# Antibody edits against a DUF2141 domain-containing protein

The target is a DUF2141 domain-containing protein from Sphingomonadaceae. Its site combines a short, largely hydrophobic helix with nearby strands and loops rich in charged residues.

Target sequence: MAVRITGFRSRAGQVRVRLFGGSPSTYFDKRQALVRIERPVPNTGTVTICIVAPKPGIYAVDVRHDENGNGKTDRSDGGGASGNPRISLMDMLFSRKPKPGAVQFTVRTGQTVVPVTVMYLSGGSFRPAAAD

Starting antibody Fv: VH: QVQLVQSGAEVKKPGSSVKVSCRASGGTIRSYLVSWVRQAPGQGLEWMGGIIPLFGFAHYAQKFQGRVTITADASTSTAYMELSSLRSEDTAVYYCARANIDYDDNWLPRNLAFAYWGQGTLVTVSS VL: AIRMTQSPSSVSASVGDRVTITCRASQSIGTKLAWYQQKPGKAPKLLIYSASTLQSGVPSRFSGSGSGTDFTLTISSLQPEDFATYYCQQSYGSPMTFGPGTKVDIK

This is the structural model for those sequences.
Amino acid sequence: MAVRITGFRSRAGQVRVRLFGGSPSTYFDKRQALVRIERPVPNTGTVTICIVAPKPGIYAVDVRHDENGNGKTDRSDGGGASGNPRISLMDMLFSRKPKPGAVQFTVRTGQTVVPVTVMYLSGGSFRPAAAD
Amino acid sequence: QVQLVQSGAEVKKPGSSVKVSCRASGGTIRSYLVSWVRQAPGQGLEWMGGIIPLFGFAHYAQKFQGRVTITADASTSTAYMELSSLRSEDTAVYYCARANIDYDDNWLPRNLAFAYWGQGTLVTVSS
Amino acid sequence: AIRMTQSPSSVSASVGDRVTITCRASQSIGTKLAWYQQKPGKAPKLLIYSASTLQSGVPSRFSGSGSGTDFTLTISSLQPEDFATYYCQQSYGSPMTFGPGTKVDIK
């Protein structure tokens, strides 16, 4: 599958992609990721991270933009997930994951493209940096 | 192991303000929710609000909106709660508590609870 | 705000007894429920989070169950150090709210 990532507000730092499968209870838990890839954000062009899923099935993906490259989450970092769910600071404060159906996608034989828009903290929620 | 140490007991007059500090040692508060919870004498527990210093975000229970200010200084690992326009019913023990979820590594948080508590600060409001 | 209730408000029990405390939320909170123990003059101590997950260092005689609106804390064999007040707490909605407490007394 190909994770096509858009919405970077800068090309600085690194992009991290994690693949989750099996039980939805494992989604977005670093210890349960099936695949973890971290690469410098390309200076130009489309950002696509290719992942080989172990088998056809149901998966979820998350993305982080570590803009300053320090390996730690900070306020300037961007994030996203398959299905492009809206996440508010209220959701973070009250430990609310998106429902599995909002983030899941099916991988079949052949190429699966998973679009993910990177979002940044703005006005009490994570939003795309580019004008909507 | 994280320990939360709060500032000492205070006696205040009605209409004044109080600011309670909560310093973490043996760990960080930067990427965790730090909340303030109070307990009036012989009563239950009441959540007032919290802050995630990493995001610079404070959220308040509606009951306290406009009277409470919660801040943090990540460089000193210290959180603060300031309650203004004090009344006699604000007499309580004020606790700080840190959540068990590290937001630094989790872009999408999970269930949370408060595994670490300060010793409490008695604030007495009397004329 | 999500109202939390607890039953019973108090219980007298002997060492070795099985004690069951219930907690009810005014709306579904999924599994976003924690249980705390509090002794006089002390801060609350976390026992259970996510409705049923035992906090590290808490004895296995404590267990939690439930989801949605109805939750239970069970102490399978009461020990002398378990005489305290127990609170449930929801973390689903703002404000986070606690139950009124259940006092477990010796007798």

All structures and outcomes here are computed, and none is measured. Numbering is sequential along each chain. Residues marked heavy or light belong to the antibody, and the others to the target. Each design is compared with the parent sequence, the best so far, which is initially the starting Fv.

## 1. Heavy 55 and 57

Tyrosine in place of heavy Phe55, with valine in place of heavy Phe57, gives a poorer predicted binder. In the parent, these CDR-H2 rings rest on Met92 and Leu121, and on Leu89, respectively. The design has no reliable pose, so a hydroxyl among hydrophobic residues and a lost ring are only possible explanations.

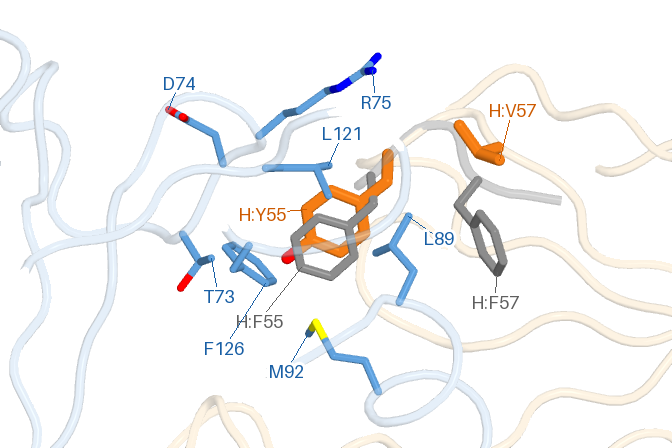
Heavy Tyr55 and Val57 overlaid on the parent pose near Leu89, Met92 and Leu121, with old side chains gray, new ones orange and target residues blue. Dashes in these pictures mark polar contacts in a single prediction; the text follows the consensus of the predictions, so the two can differ.

## 2. Heavy 55 and 108

With tyrosine in place of both heavy Phe55 and heavy Leu108, the design underperforms in silico. The CDR-H3 leucine sits against Phe28, Ile87 and Pro98. Both edits bring hydroxyls to nonpolar surfaces, which may be costly, but the pose is too uncertain to tell.

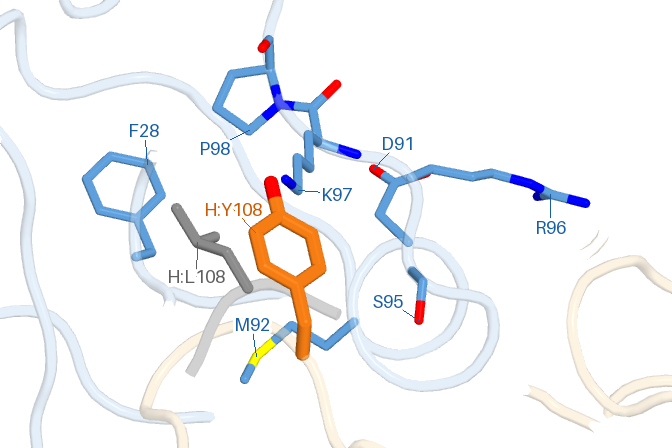
Tyrosine in place of heavy Leu108, near Phe28, Met92 and Pro98.

## 3. Heavy 57 and 103

Valine in place of heavy Phe57 and arginine in place of heavy Tyr103 are together predicted to be damaging. The CDR-H3 tyrosine lies against Met92 and hydrogen-bonds to its backbone. Losing aromatic cover on both Leu89 and Met92 could explain the result, although the new contacts are unresolved.

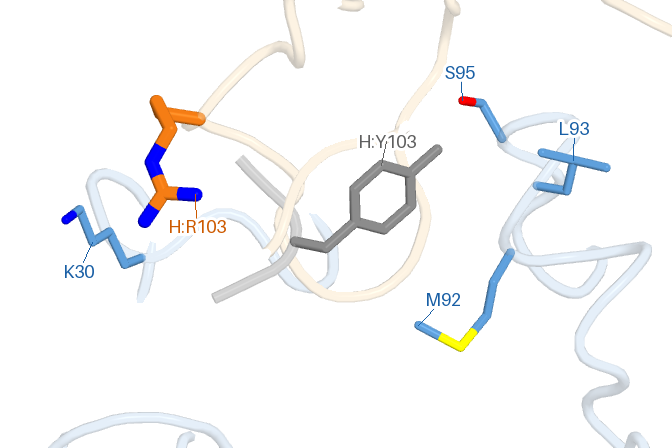
Heavy Arg103 overlaid on the parent pose near Lys30, Met92 and Leu93.

## 4. Heavy 108 and 110

Isoleucine in place of heavy Leu108, with glutamine in place of heavy Arg110, is far less likely to bind, by the model. The arginine lies along Lys97 in the parent, and no dependable pose emerges afterward. Isoleucine branches nearer the backbone than leucine and may fit less well between Phe28 and Pro98.

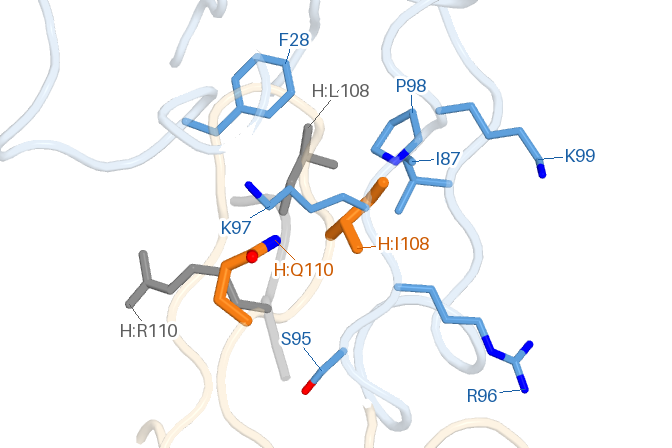
Heavy Ile108 and Gln110 overlaid on the parent pose near Phe28, Lys97 and Pro98.

## 5. Heavy 107 and 110

A design with leucine in place of heavy Trp107 and glutamine in place of heavy Arg110 is a much poorer predicted binder. The CDR-H3 tryptophan covers Gly79, Gly80, Ile87 and Phe126. Glycines leave room for a broad, flat ring that leucine probably cannot replace, though the model cannot place this design with confidence.

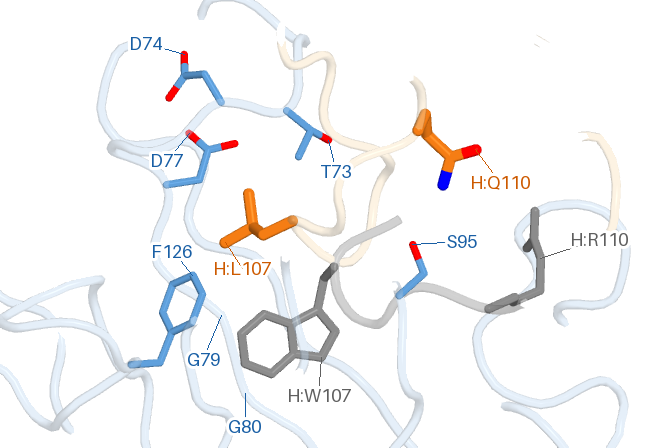
Heavy Leu107 and Gln110, with Gly79, Gly80 and Phe126.

## 6. Heavy 112 and light 92

Isoleucine in place of heavy Leu112 and phenylalanine in place of light Tyr92 are predicted to be severely damaging together. The CDR-H3 leucine only grazes Leu93, Phe94 and Ser95, while the CDR-L3 tyrosine bonds to Arg96 through its backbone, which phenylalanine could also do. The pose becomes uncertain, and these contacts do not explain the loss.

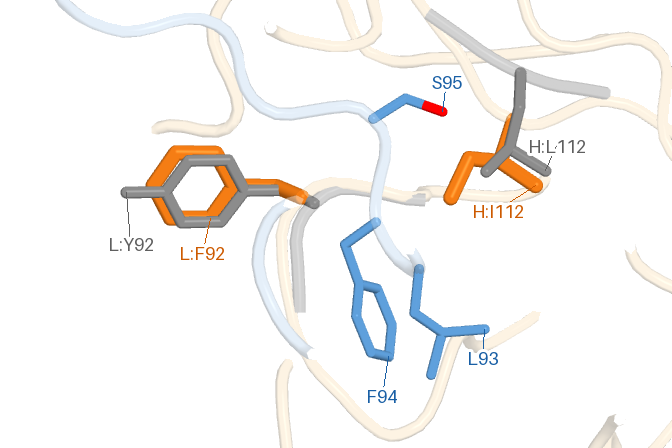
Heavy Ile112 and light Phe92 overlaid on the parent pose near Leu93, Phe94 and Ser95.

## 7. Heavy 59 and 112

Isoleucine in place of both heavy His59 and heavy Leu112 underperforms in silico. The CDR-H2 histidine meets Met90, Leu93 and Phe94 on the helix. Its flat ring may suit this surface better than a branched chain, but no trustworthy pose is available to check.

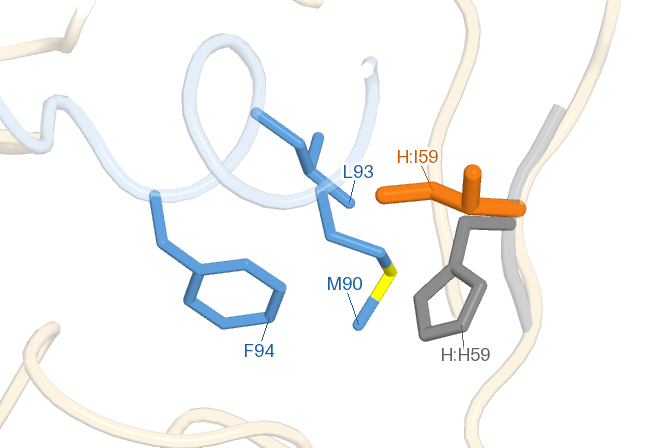
Heavy Ile59 overlaid on the parent pose near Met90, Leu93 and Phe94.

## 8. Heavy 108 and 112

The model rates asparagine in place of heavy Leu108, with phenylalanine in place of heavy Leu112, as much less likely to bind. The pose is again unsettled. A small polar amide is plausibly a poor partner for Phe28, Ile87 and Pro98, and the added ring could also crowd the helix end.

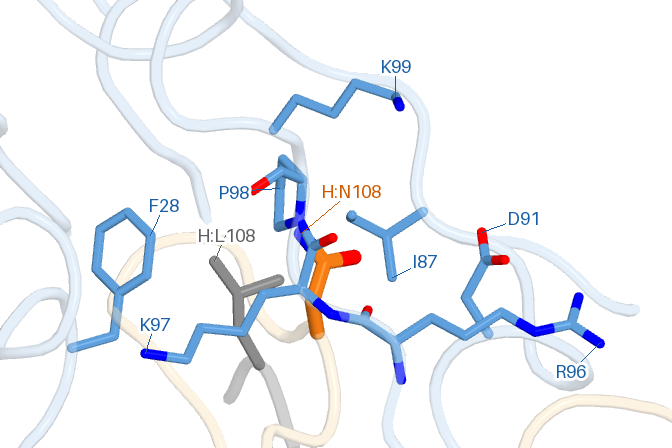
Heavy Asn108 overlaid on the parent pose near Phe28, Ile87 and Pro98.

## 9. Heavy 54 and 108

Isoleucine in place of heavy Leu54, with phenylalanine in place of heavy Leu108, is predicted to be strongly advantageous. The CDR-H2 isoleucine keeps the contacts with Thr73 and Asp74. The phenylalanine retains Phe28, Ile87 and Pro98 and also reaches Asp91, Met92, Ser95, Arg96 and Lys97. Elsewhere, the salt bridge to Lys30 passes from heavy Asp105 to heavy Asp102.

A large, nonpolar ring appears to fill this pocket well, although neither edit is tested alone. The earlier tyrosine design may have suffered from the hydroxyl or from its companion edit. Both edits enter the parent sequence.

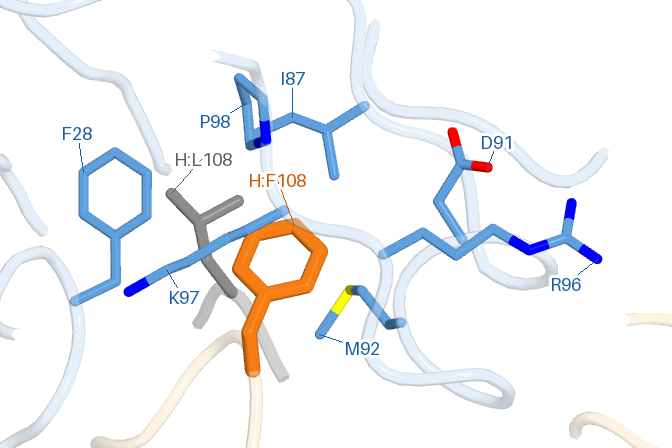
Phenylalanine in place of heavy Leu108, among Phe28, Ile87, Met92 and Pro98.

## 10. Heavy 101 and 112

With glycine in place of heavy Ile101 and lysine in place of heavy Leu112, the design outperforms its parent in silico. Where leucine leans on Phe94 and Ser95, lysine hydrogen-bonds to the backbone of Met92 and Leu93. Carbonyls at a helix end are natural partners for its amine, an interaction unavailable to the isoleucine and phenylalanine tried earlier.

Heavy position 101 makes no lasting target contact before or after, but glycine could help by letting CDR-H3 adjust. Both edits are carried forward.

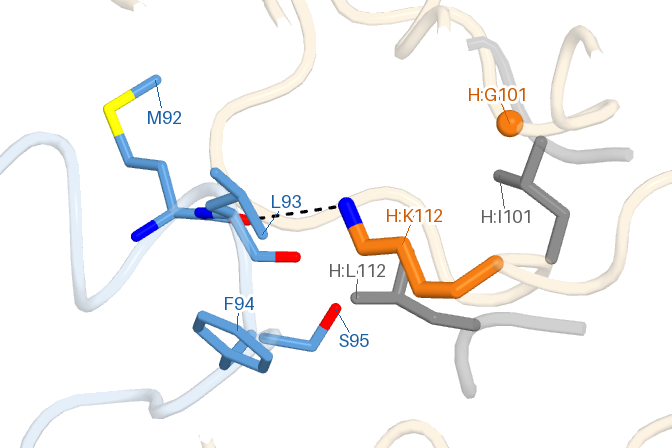
Heavy Lys112 and Gly101, with Met92, Leu93, Phe94 and Ser95.

## 11. Light 53 and 93

Serine in place of both light Thr53 and light Gly93 yields a far poorer predicted binder. The CDR-L2 position stays clear of the target, and the CDR-L3 serine merely brushes Phe94 and Arg96. Heavy Arg30, Ile54 and Phe55 lose contact with Thr73, suggesting a shifted fit, but the local contacts do not account for so large a drop.

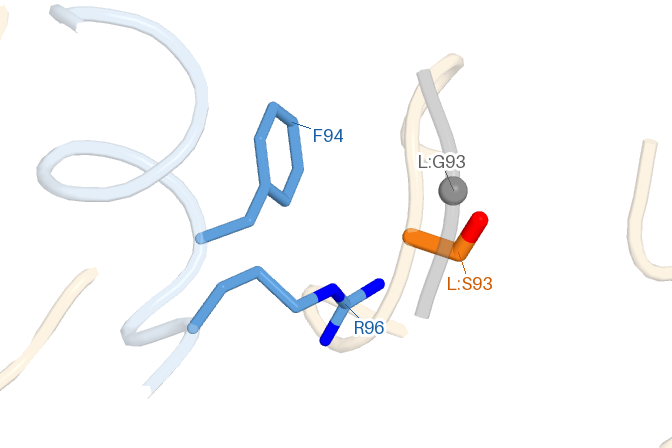
Serine in place of light Gly93, near Phe94 and Arg96.

## 12. Heavy 56 and 106

Aspartate in place of both heavy Gly56 and heavy Asn106 is predicted to be tolerated, with little net change. Heavy Asp56, in CDR-H2, gains a salt bridge to Arg75. Heavy Asp106, in CDR-H3, gives up the asparagine's hydrogen bond to the Lys30 backbone and sits near the like-charged Asp29. The effects may cancel, and the parent sequence stands.

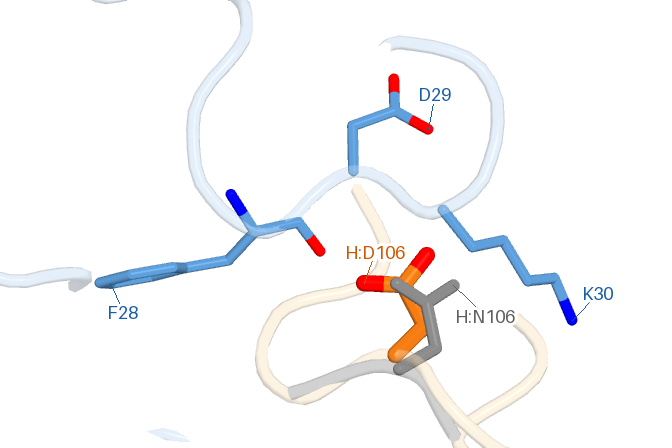
Aspartate in place of heavy Asn106, near Phe28, Asp29 and Lys30.

## 13. Heavy 55 and 103

Tryptophan in place of heavy Phe55, with glycine in place of heavy Tyr103, is less likely to bind, by the model. The larger ring reaches Phe126 but leaves Thr73 and Met92. Glycine forfeits the tyrosine's packing and hydrogen bond at Met92, and neighboring heavy Asp104 loses its bonds to Lys30 and Thr73. Either edit could be responsible.

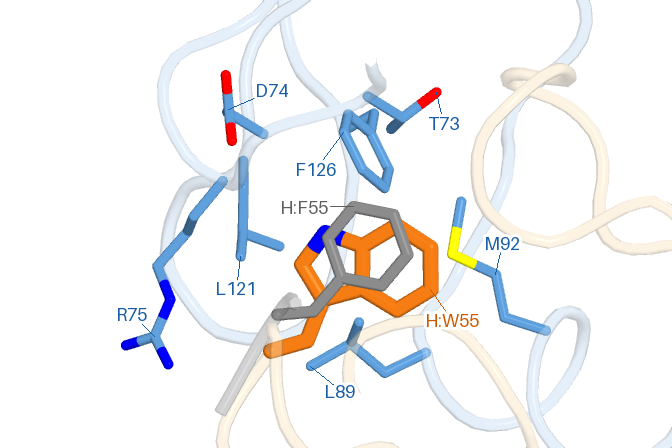
Tryptophan in place of heavy Phe55, near Arg75, Leu89, Leu121 and Phe126.

## 14. Heavy 110 and light 93

Glutamine in place of heavy Arg110 and aspartate in place of light Gly93 leave predicted binding about the same. In this parent, the arginine bonds to the Ser25 backbone and pairs with Asp29, but lies near the like-charged Arg31. Glutamine sheds all of these and just skims Lys97, while the aspartate forms a salt bridge with Arg96.

Gains and losses seem balanced, and neither edit is kept. The result hints that the companion edits drive the losses in designs 4 and 5, though their parent differs.

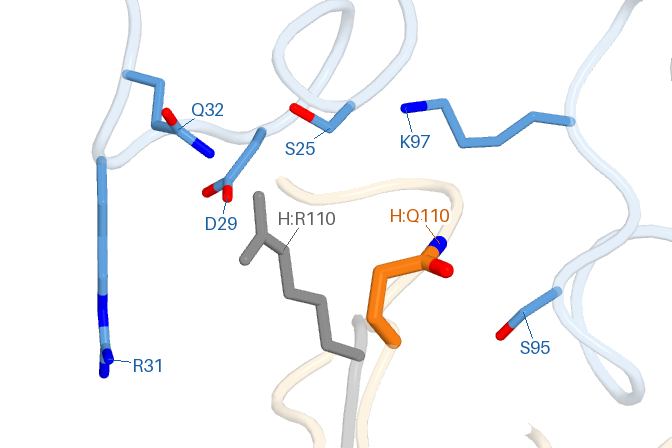
Glutamine in place of heavy Arg110, near Ser25, Asp29, Arg31 and Lys97.

## 15. Heavy 59 and 107

A design with isoleucine in place of heavy His59 and asparagine in place of heavy Trp107 underperforms by a wide margin in silico. Isoleucine keeps Met90 but trades Phe94 for Leu93. The tryptophan here spans Phe28, Gly79, Gly80, Ile87, Met92 and Phe126 and hydrogen-bonds to Asp62, whereas asparagine touches only Met92. The emptied pocket is the likelier cause, consistent with design 5.

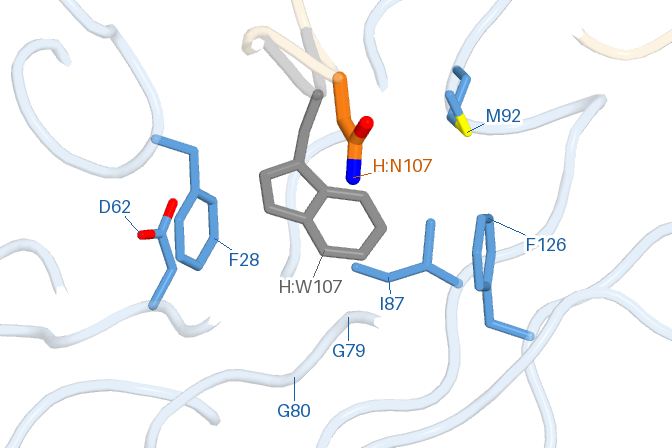
Asparagine in place of heavy Trp107, with Asp62, Gly79, Gly80, Met92 and Phe126.

## 16. Heavy 105 and light 92

Serine in place of heavy Asp105, with leucine in place of light Tyr92, is predicted to be damaging. In the parent, this CDR-H3 aspartate forms salt bridges with Arg16, Arg18, Arg36 and Arg64. Neutral serine instead lies against Lys30 and bonds to it backbone to backbone. The leucine's backbone bond to Arg96 apparently cannot offset the lost charge pairing.

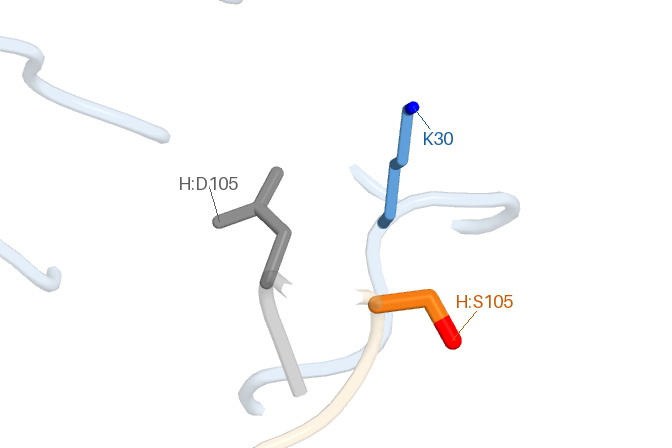
Serine in place of heavy Asp105 near Lys30, with the parent overlaid on the new pose.

## What the predictions favor

Design 10 is the best overall, a far better predicted binder than the start, with a confidently modelled interface. It carries heavy Ile54, Gly101, Phe108 and Lys112.

Final sequence: VH: QVQLVQSGAEVKKPGSSVKVSCRASGGTIRSYLVSWVRQAPGQGLEWMGGIIPIFGFAHYAQKFQGRVTITADASTSTAYMELSSLRSEDTAVYYCARANGDYDDNWFPRNKAFAYWGQGTLVTVSS VL: AIRMTQSPSSVSASVGDRVTITCRASQSIGTKLAWYQQKPGKAPKLLIYSASTLQSGVPSRFSGSGSGTDFTLTISSLQPEDFATYYCQQSYGSPMTFGPGTKVDIK

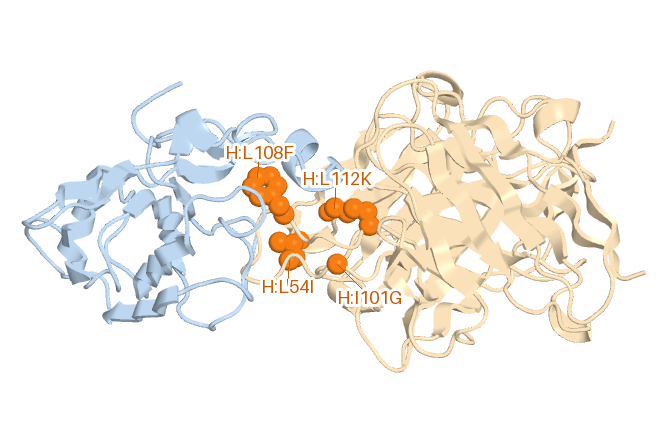
The final complex, with the target pale blue, the antibody pale orange and side chains that differ from the start as orange spheres.

Because all edits come in pairs, preferences at single positions are inferred. CDR-H3 carries most of the interface. The predictions favor tryptophan at heavy 107 over Gly79 and Gly80, phenylalanine at heavy 108 between Phe28 and Pro98, and tyrosine at heavy 103 against Met92. They also favor an acid at heavy 105 for the arginine cluster and lysine at heavy 112 for the helix-end backbone. In CDR-H2, the rings of heavy Phe55, Phe57 and His59 cover the hydrophobic helix, while light Ser94 and Met96 support Phe94.

The predictions argue against shrinking these rings, placing small polar residues at heavy 107 or 108, or neutralizing heavy 105. New salt bridges to Arg75 or Arg96 bring no net predicted gain when paired with losses elsewhere, and even small light-chain edits can be costly.